Design review of a minibinder against the bacterial UPF0235 protein HY329_02040

Target sequence: MTAHLDVRVQPGAKRESVTAQPDGSLRVSVRAPALEGRANRAVEELLAKTLGIPRSRVRIIRGESARQKVVEVETLDAEECLRRIGS

Starting binder sequence: MSKKLRRLIKREARITRKAVLKKQRASGGKLLEDPYRMEVAVAYFRPLFRRQFKKAGVSVDKVDAISKEEMQRLFLEYLETGDVDIIFKALQ

The site on HY329_02040 had three parts. The target's Pro22 and Asp23 formed a loop that met the first helix of the 92-residue binder. Its strand residues His4, Asp6, Arg62 and Val70 faced the early part of the binder's second helix, and its helical residues Ala78, Glu79 and Leu82 met the later turns. Several of these target residues were acidic, and the binder paired them with lysines and arginines.

All structures and binding effects described here came from computation, and none was measured. Each mutant was made from the best design so far, called the reference, and compared with it. The starting design was the first reference, and mutations were discarded unless stated otherwise.

1. Tyr44 to Met was predicted to impair binding. From the second helix, methionine touched the same target residues as tyrosine had: Pro22, Gly24 and Leu82. The losses lay elsewhere, as binder Asp34 gave up its salt bridge to target Arg62 and binder Tyr36 left target Ile61 and Val70. The rigid ring may have seated the helix in a way that a flexible chain could not.

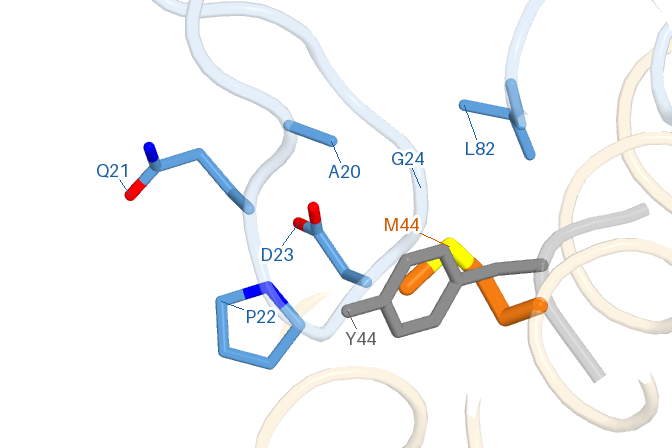
Tyr44 to Met beside target Pro22, Gly24 and Leu82, with the old side chain in gray, the new one in orange and target residues in blue. These views use one predicted model apiece and draw its polar contacts as dashes; only those that persist from model to model count as bonds in the text.

2. Lys23 to Asp with Arg37 to Asn came out far behind in the prediction. Lys23, in the first helix, had formed salt bridges with target Asp6 and Asp23, and Arg37, in the second, had also paired with that Asp6. The mutant could not be placed reliably. Removing two positive charges and adding a negative one probably suited this acidic patch poorly, though the mutations' separate effects were unknown.

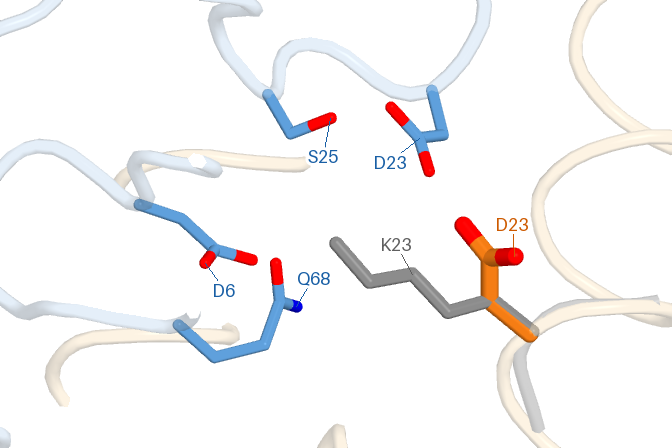
Lys23 to Asp, overlaid on the reference pose, near target Asp6, Asp23, Ser25 and Gln68.

3. For Tyr36 to Gln, the predicted effect was strongly negative. Early in the second helix, the tyrosine had lain against target His4, Ile61, Arg62 and Val70. With glutamine, no dependable binding arrangement emerged. A smaller, polar side chain presumably could not cover these strands as a broad aromatic ring did.

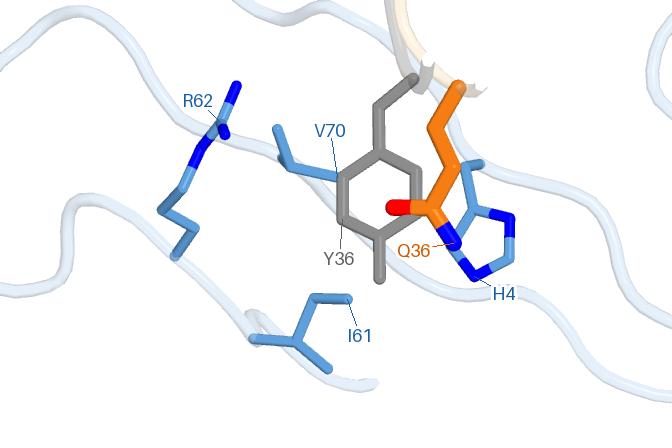
Tyr36 to Gln, superimposed on the reference pose, with target His4, Ile61, Arg62 and Val70.

4. Arg37 to Met with Arg46 to Gln was predicted to be highly damaging. These second-helix arginines had made salt bridges in different parts of the site, Arg37 with target Asp6 and Arg46 with target Glu79. The replacements were fairly long but neutral, and the binder's position became uncertain. Lost charge pairing was a plausible cause, at either position or both.

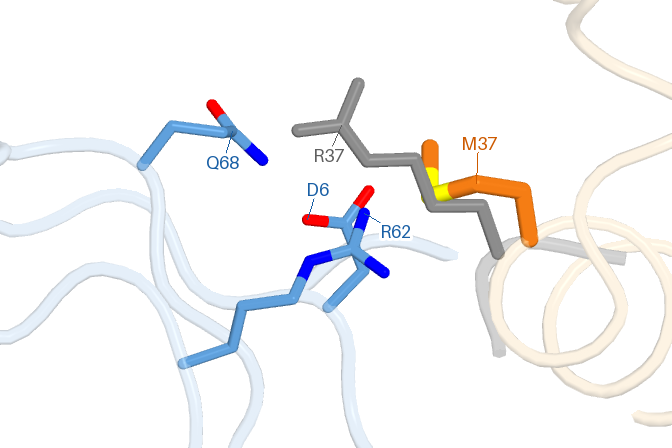
Arg37 to Met near target Asp6, Arg62 and Gln68.

5. Tyr36 to Lys was far inferior by the score. Lysine still touched target His4 and added a hydrogen bond to target Thr2, but lacked the ring's contacts with target Ile61, Arg62 and Val70. Binder Asp34 also lost its salt bridge, and binder Glu39 its hydrogen bonds to target His4. Some new packing elsewhere apparently did little to offset the loosened hold on the strands.

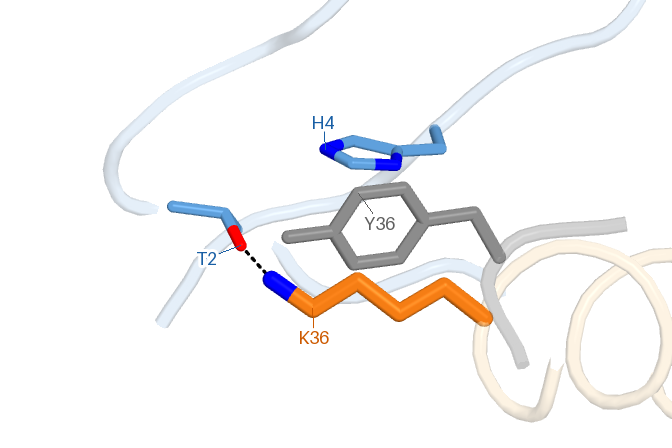
Tyr36 to Lys beside target Thr2 and His4, with the reference binder laid onto the mutant's pose.

6. Glu39 to Asp was predicted to impair binding severely. The glutamate had reached from the second helix to hydrogen-bond with target His4, including its backbone, while resting against target Ala78. Aspartate only grazed that alanine. Since the charge was unchanged, the likely problem was reach: a side chain one carbon shorter no longer spanned the gap.

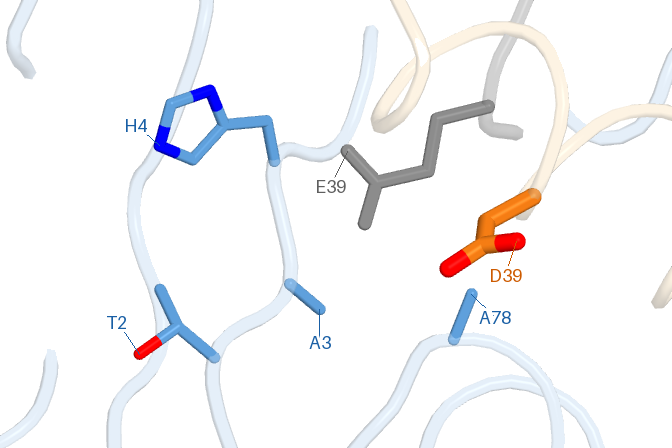
Glu39 to Asp with target Thr2, Ala3, His4 and Ala78.

7. Phe88 to Leu was predicted to be tolerated, finishing about level with the reference. Neither residue, in the binder's fifth helix, made lasting contact with the target, which was consistent with a neutral exchange of hydrophobic side chains. The mutation was not kept.

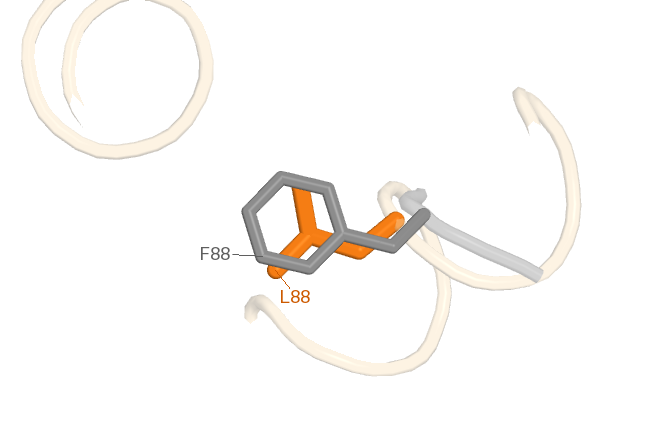
Phe88 to Leu, with no target residue near enough to be drawn.

8. Arg46 to Asn with Arg50 to Glu had a strongly negative predicted effect. Arg46 had paired with target Glu79, while Arg50, a helical turn further on, had only brushed target Arg83. The modelled complex was unreliable. Although a glutamate might in principle attract that target arginine, any such benefit seemed outweighed, perhaps by the loss of the existing salt bridge.

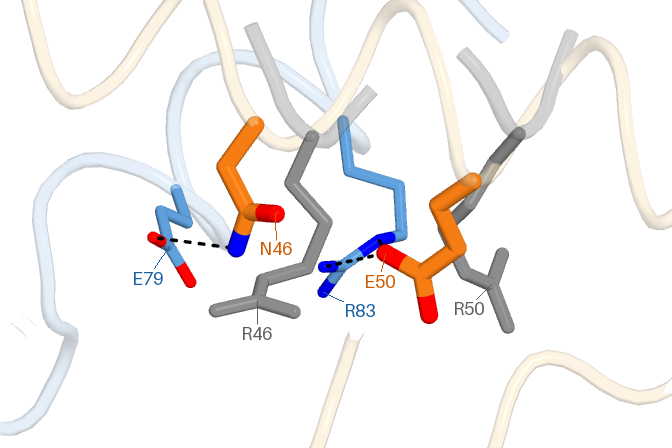
Arg46 to Asn and Arg50 to Glu near target Glu79 and Arg83.

9. The mutant combining Val20 to Lys and Arg46 to Lys came out far behind in the prediction. Val20, in the first helix, had rested against target Asp23, and Arg46 had both packed and paired with target Glu79. Lysine offered a complementary charge at each place, yet no trustworthy pose resulted. Side-chain shape therefore seemed to matter at one or both positions.

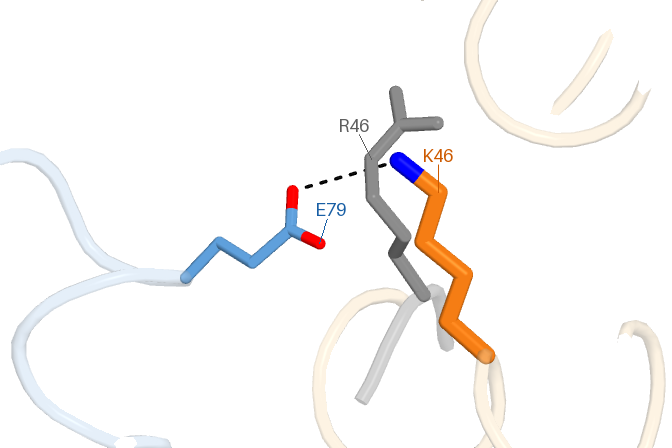
Arg46 to Lys beside target Glu79.

10. Asp34 to Ser with Glu39 to Ala was predicted to be very damaging. Asp34, in the loop before the second helix, had formed a salt bridge with target Arg62, and Glu39 had hydrogen-bonded to target His4. The mutant's placement was left in doubt. Its short, neutral side chains probably could not supply either link, although the cost of each was not separated.

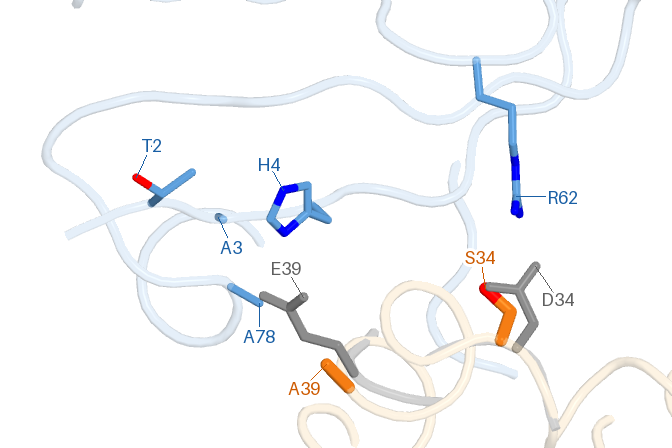
Asp34 to Ser and Glu39 to Ala, overlaid on the reference pose, near target His4, Arg62 and Ala78.

11. By the score, Arg46 to Tyr was greatly inferior. It removed the positive charge opposite target Glu79, and the prediction settled on no convincing complex. Made alone, this mutation showed that position 46 mattered in itself. A bulky, neutral ring appeared to be a poor substitute for a flexible side chain able to pair with a carboxylate.

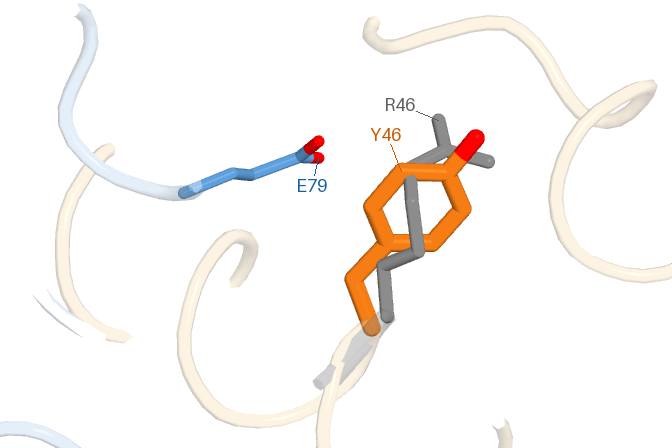
Arg46 to Tyr, placed on the reference pose, beside target Glu79.

12. Tyr36 to Arg was predicted to impair binding sharply. No reliable pose replaced the one in which tyrosine had covered the target's strands. Repulsion from target Arg62 may have contributed, but neutral glutamine had also fared badly. Loss of the aromatic ring was the simpler explanation for glutamine, lysine and arginine alike.

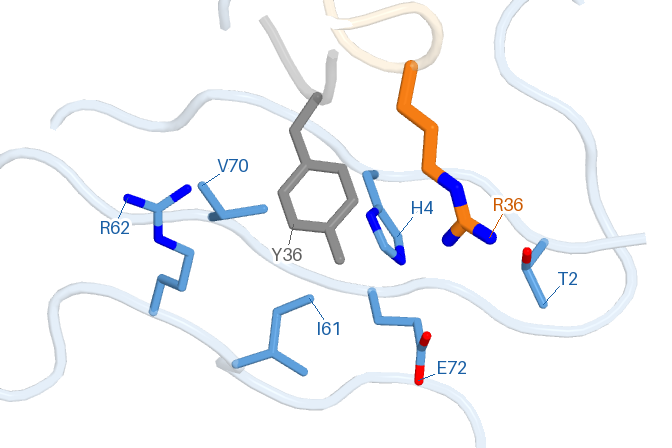
Tyr36 to Arg among target His4, Ile61, Arg62, Val70 and Glu72.

13. Leu31 to Phe with Val40 to Asn came out far ahead in the prediction, and this mutant became the reference. In the second helix, Val40 had packed against target Asp6 and Gly24. Asparagine kept the glycine contact and hydrogen-bonded to the backbone of target His4 and Asp6. In the binder's loop, Phe31 lightly touched target Asp6 and Asp23, where leucine had made no consistent contact. Binder Tyr44, Pro47 and Lys68 gained packing against target Gln21, Arg83 and Glu79, respectively, while binder Ala19 left the target's loop and binder Tyr36 left target Ile61. An amide can satisfy exposed strand backbone groups as valine cannot, which offered a plausible explanation, but neither mutation was tested alone.

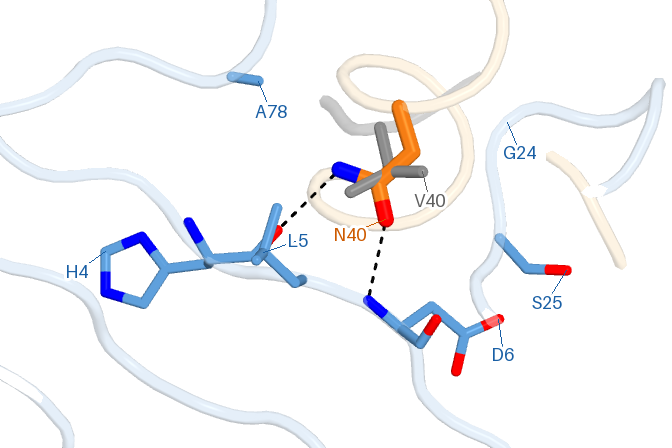
Val40 to Asn with target His4, Leu5, Asp6 and Gly24.

14. The predicted effect of Ala43 to Arg with Pro47 to Lys was strongly negative. Both positions faced the target's helix, Ala43 against its Ala78 and Glu79, and Pro47 against its Leu82 and Arg83. The mutant had no well-defined placement. Long, charged side chains may have crowded a close fit between the helices, though either mutation could have been responsible.

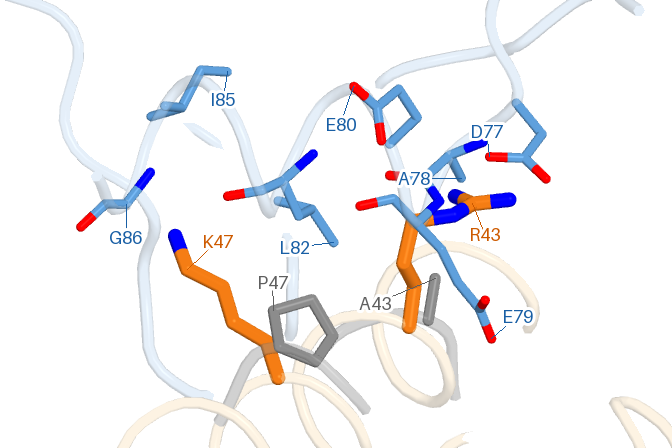
Ala43 to Arg and Pro47 to Lys, overlaid on the reference pose, near target Ala78, Glu79 and Leu82.

15. Ala41 to Asn was far inferior by the score. Alanine had made only glancing contact with target Asp23 and Gly24, whereas asparagine hydrogen-bonded to the backbone of that aspartate. Binder Ala19 regained its contacts with the target's loop, but binder Asn40 lost its packing against target Gly24. These changes did not readily explain so large a drop; the bigger side chain may have been cramped.

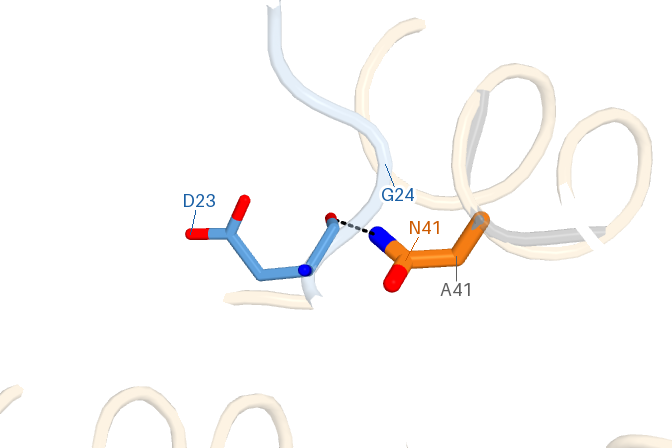
Ala41 to Asn beside target Asp23 and Gly24.

16. Asn40 to Ser with Arg46 to His was predicted to be severely damaging. Serine preserved the hydrogen bonds to the backbone of target His4 and Asp6 but no longer packed against target Gly24. Histidine touched target Glu79 without forming a salt bridge. Binder Pro47 and Lys68 lost their packing on the target's helix, while binder Ala19 and Tyr36 recovered earlier contacts. The backbone bonds were thus apparently insufficient on their own. The result fitted a preference for arginine at position 46, without ruling out a cost from serine.

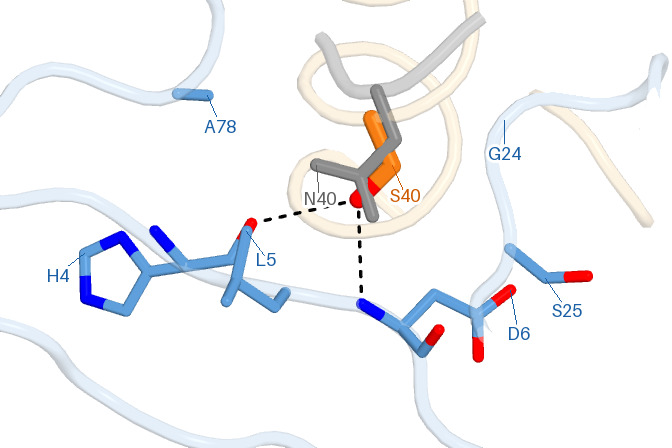
Asn40 to Ser with target His4, Leu5, Asp6 and Gly24.

17. Thr16 to Gln came out behind in the prediction. From the first helix, both residues hydrogen-bonded to the backbone of target Pro22, but only threonine also packed against it. Binder Ala19 and Phe31 gained packing on the target's loop, while binder Lys23 and Lys68 lost packing against target Asp23 and Glu79, respectively. The compact, branched threonine may have fitted more snugly beside the proline.

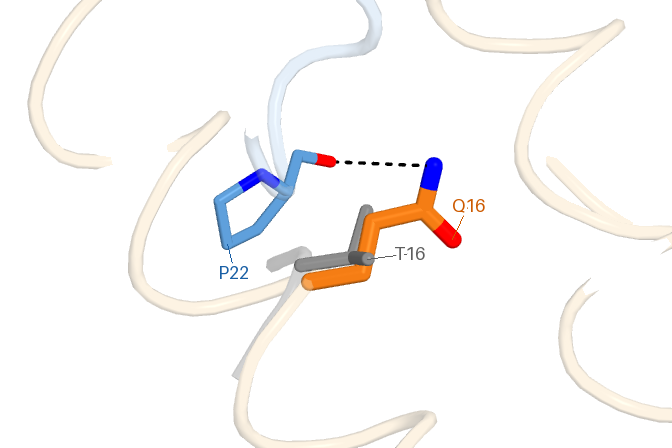
Thr16 to Gln beside target Pro22.

18. Pro47 to Val was predicted to improve binding, and the mutation was kept. Proline had touched target Leu82 and Arg83; valine retained the leucine contact, and binder Arg50 now lay against the arginine. Binder Ala19 and Phe31 gained packing on target Pro22 and Asp23, while binder Lys23 and Lys68 lost some. Those same shifts had accompanied Thr16 to Gln, so they were unlikely to explain the gain. Valine may instead have steadied the second helix by supplying the backbone NH that proline lacks, while remaining compact and nonpolar.

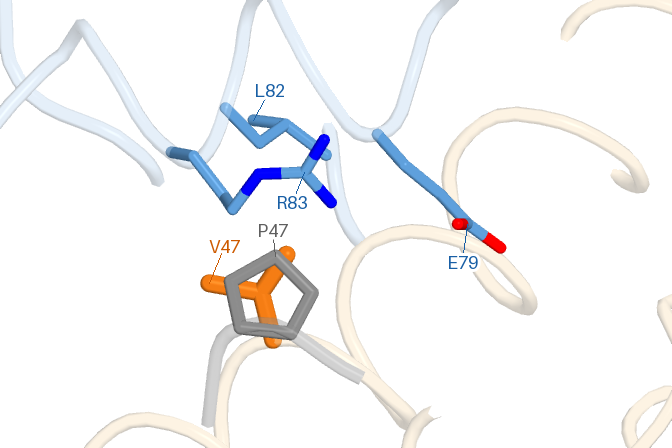
Pro47 to Val near target Glu79, Leu82 and Arg83.

The best design overall was mutant 18, which carried Leu31 to Phe, Val40 to Asn and Pro47 to Val. It came out far ahead of the starting design in the prediction, and its interface was modelled with confidence.

Final binder sequence: MSKKLRRLIKREARITRKAVLKKQRASGGKFLEDPYRMENAVAYFRVLFRRQFKKAGVSVDKVDAISKEEMQRLFLEYLETGDVDIIFKALQ

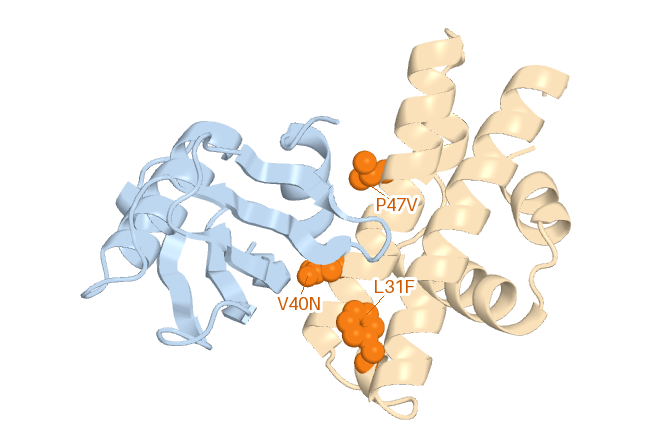
The whole final complex, with the target in pale blue, the binder in pale orange and the side chains that differ from the start as orange spheres.

Against the target's strands, the predictions favored an aromatic ring at binder position 36, covering target His4 and Val70, and asparagine at 40, bonding to the backbone of target His4 and Asp6. The gain with Asn40 was seen only together with binder Phe31. Glutamate was preferred to aspartate at 39, although the final model retained only its packing against target Ala78. Around the target's Pro22 loop and along its helix, the favored binder residues were a compact threonine at 16, a broad tyrosine at 44, and small nonpolar side chains at 41, 43 and 47, with valine preferred to proline at 47.

The predictions also favored keeping complementary charges. The evidence was clearest for binder Arg46 opposite target Glu79. Binder Lys23, Arg37 and Asp34, paired in the final model with target Asp23, Asp6 and Arg62, respectively, were tested only in double mutants. The changes to avoid were removing these charge pairs, trading either interface tyrosine for a flexible chain, and putting larger polar residues where the second helix ran close to the target's helix or loop, even when they added a hydrogen bond.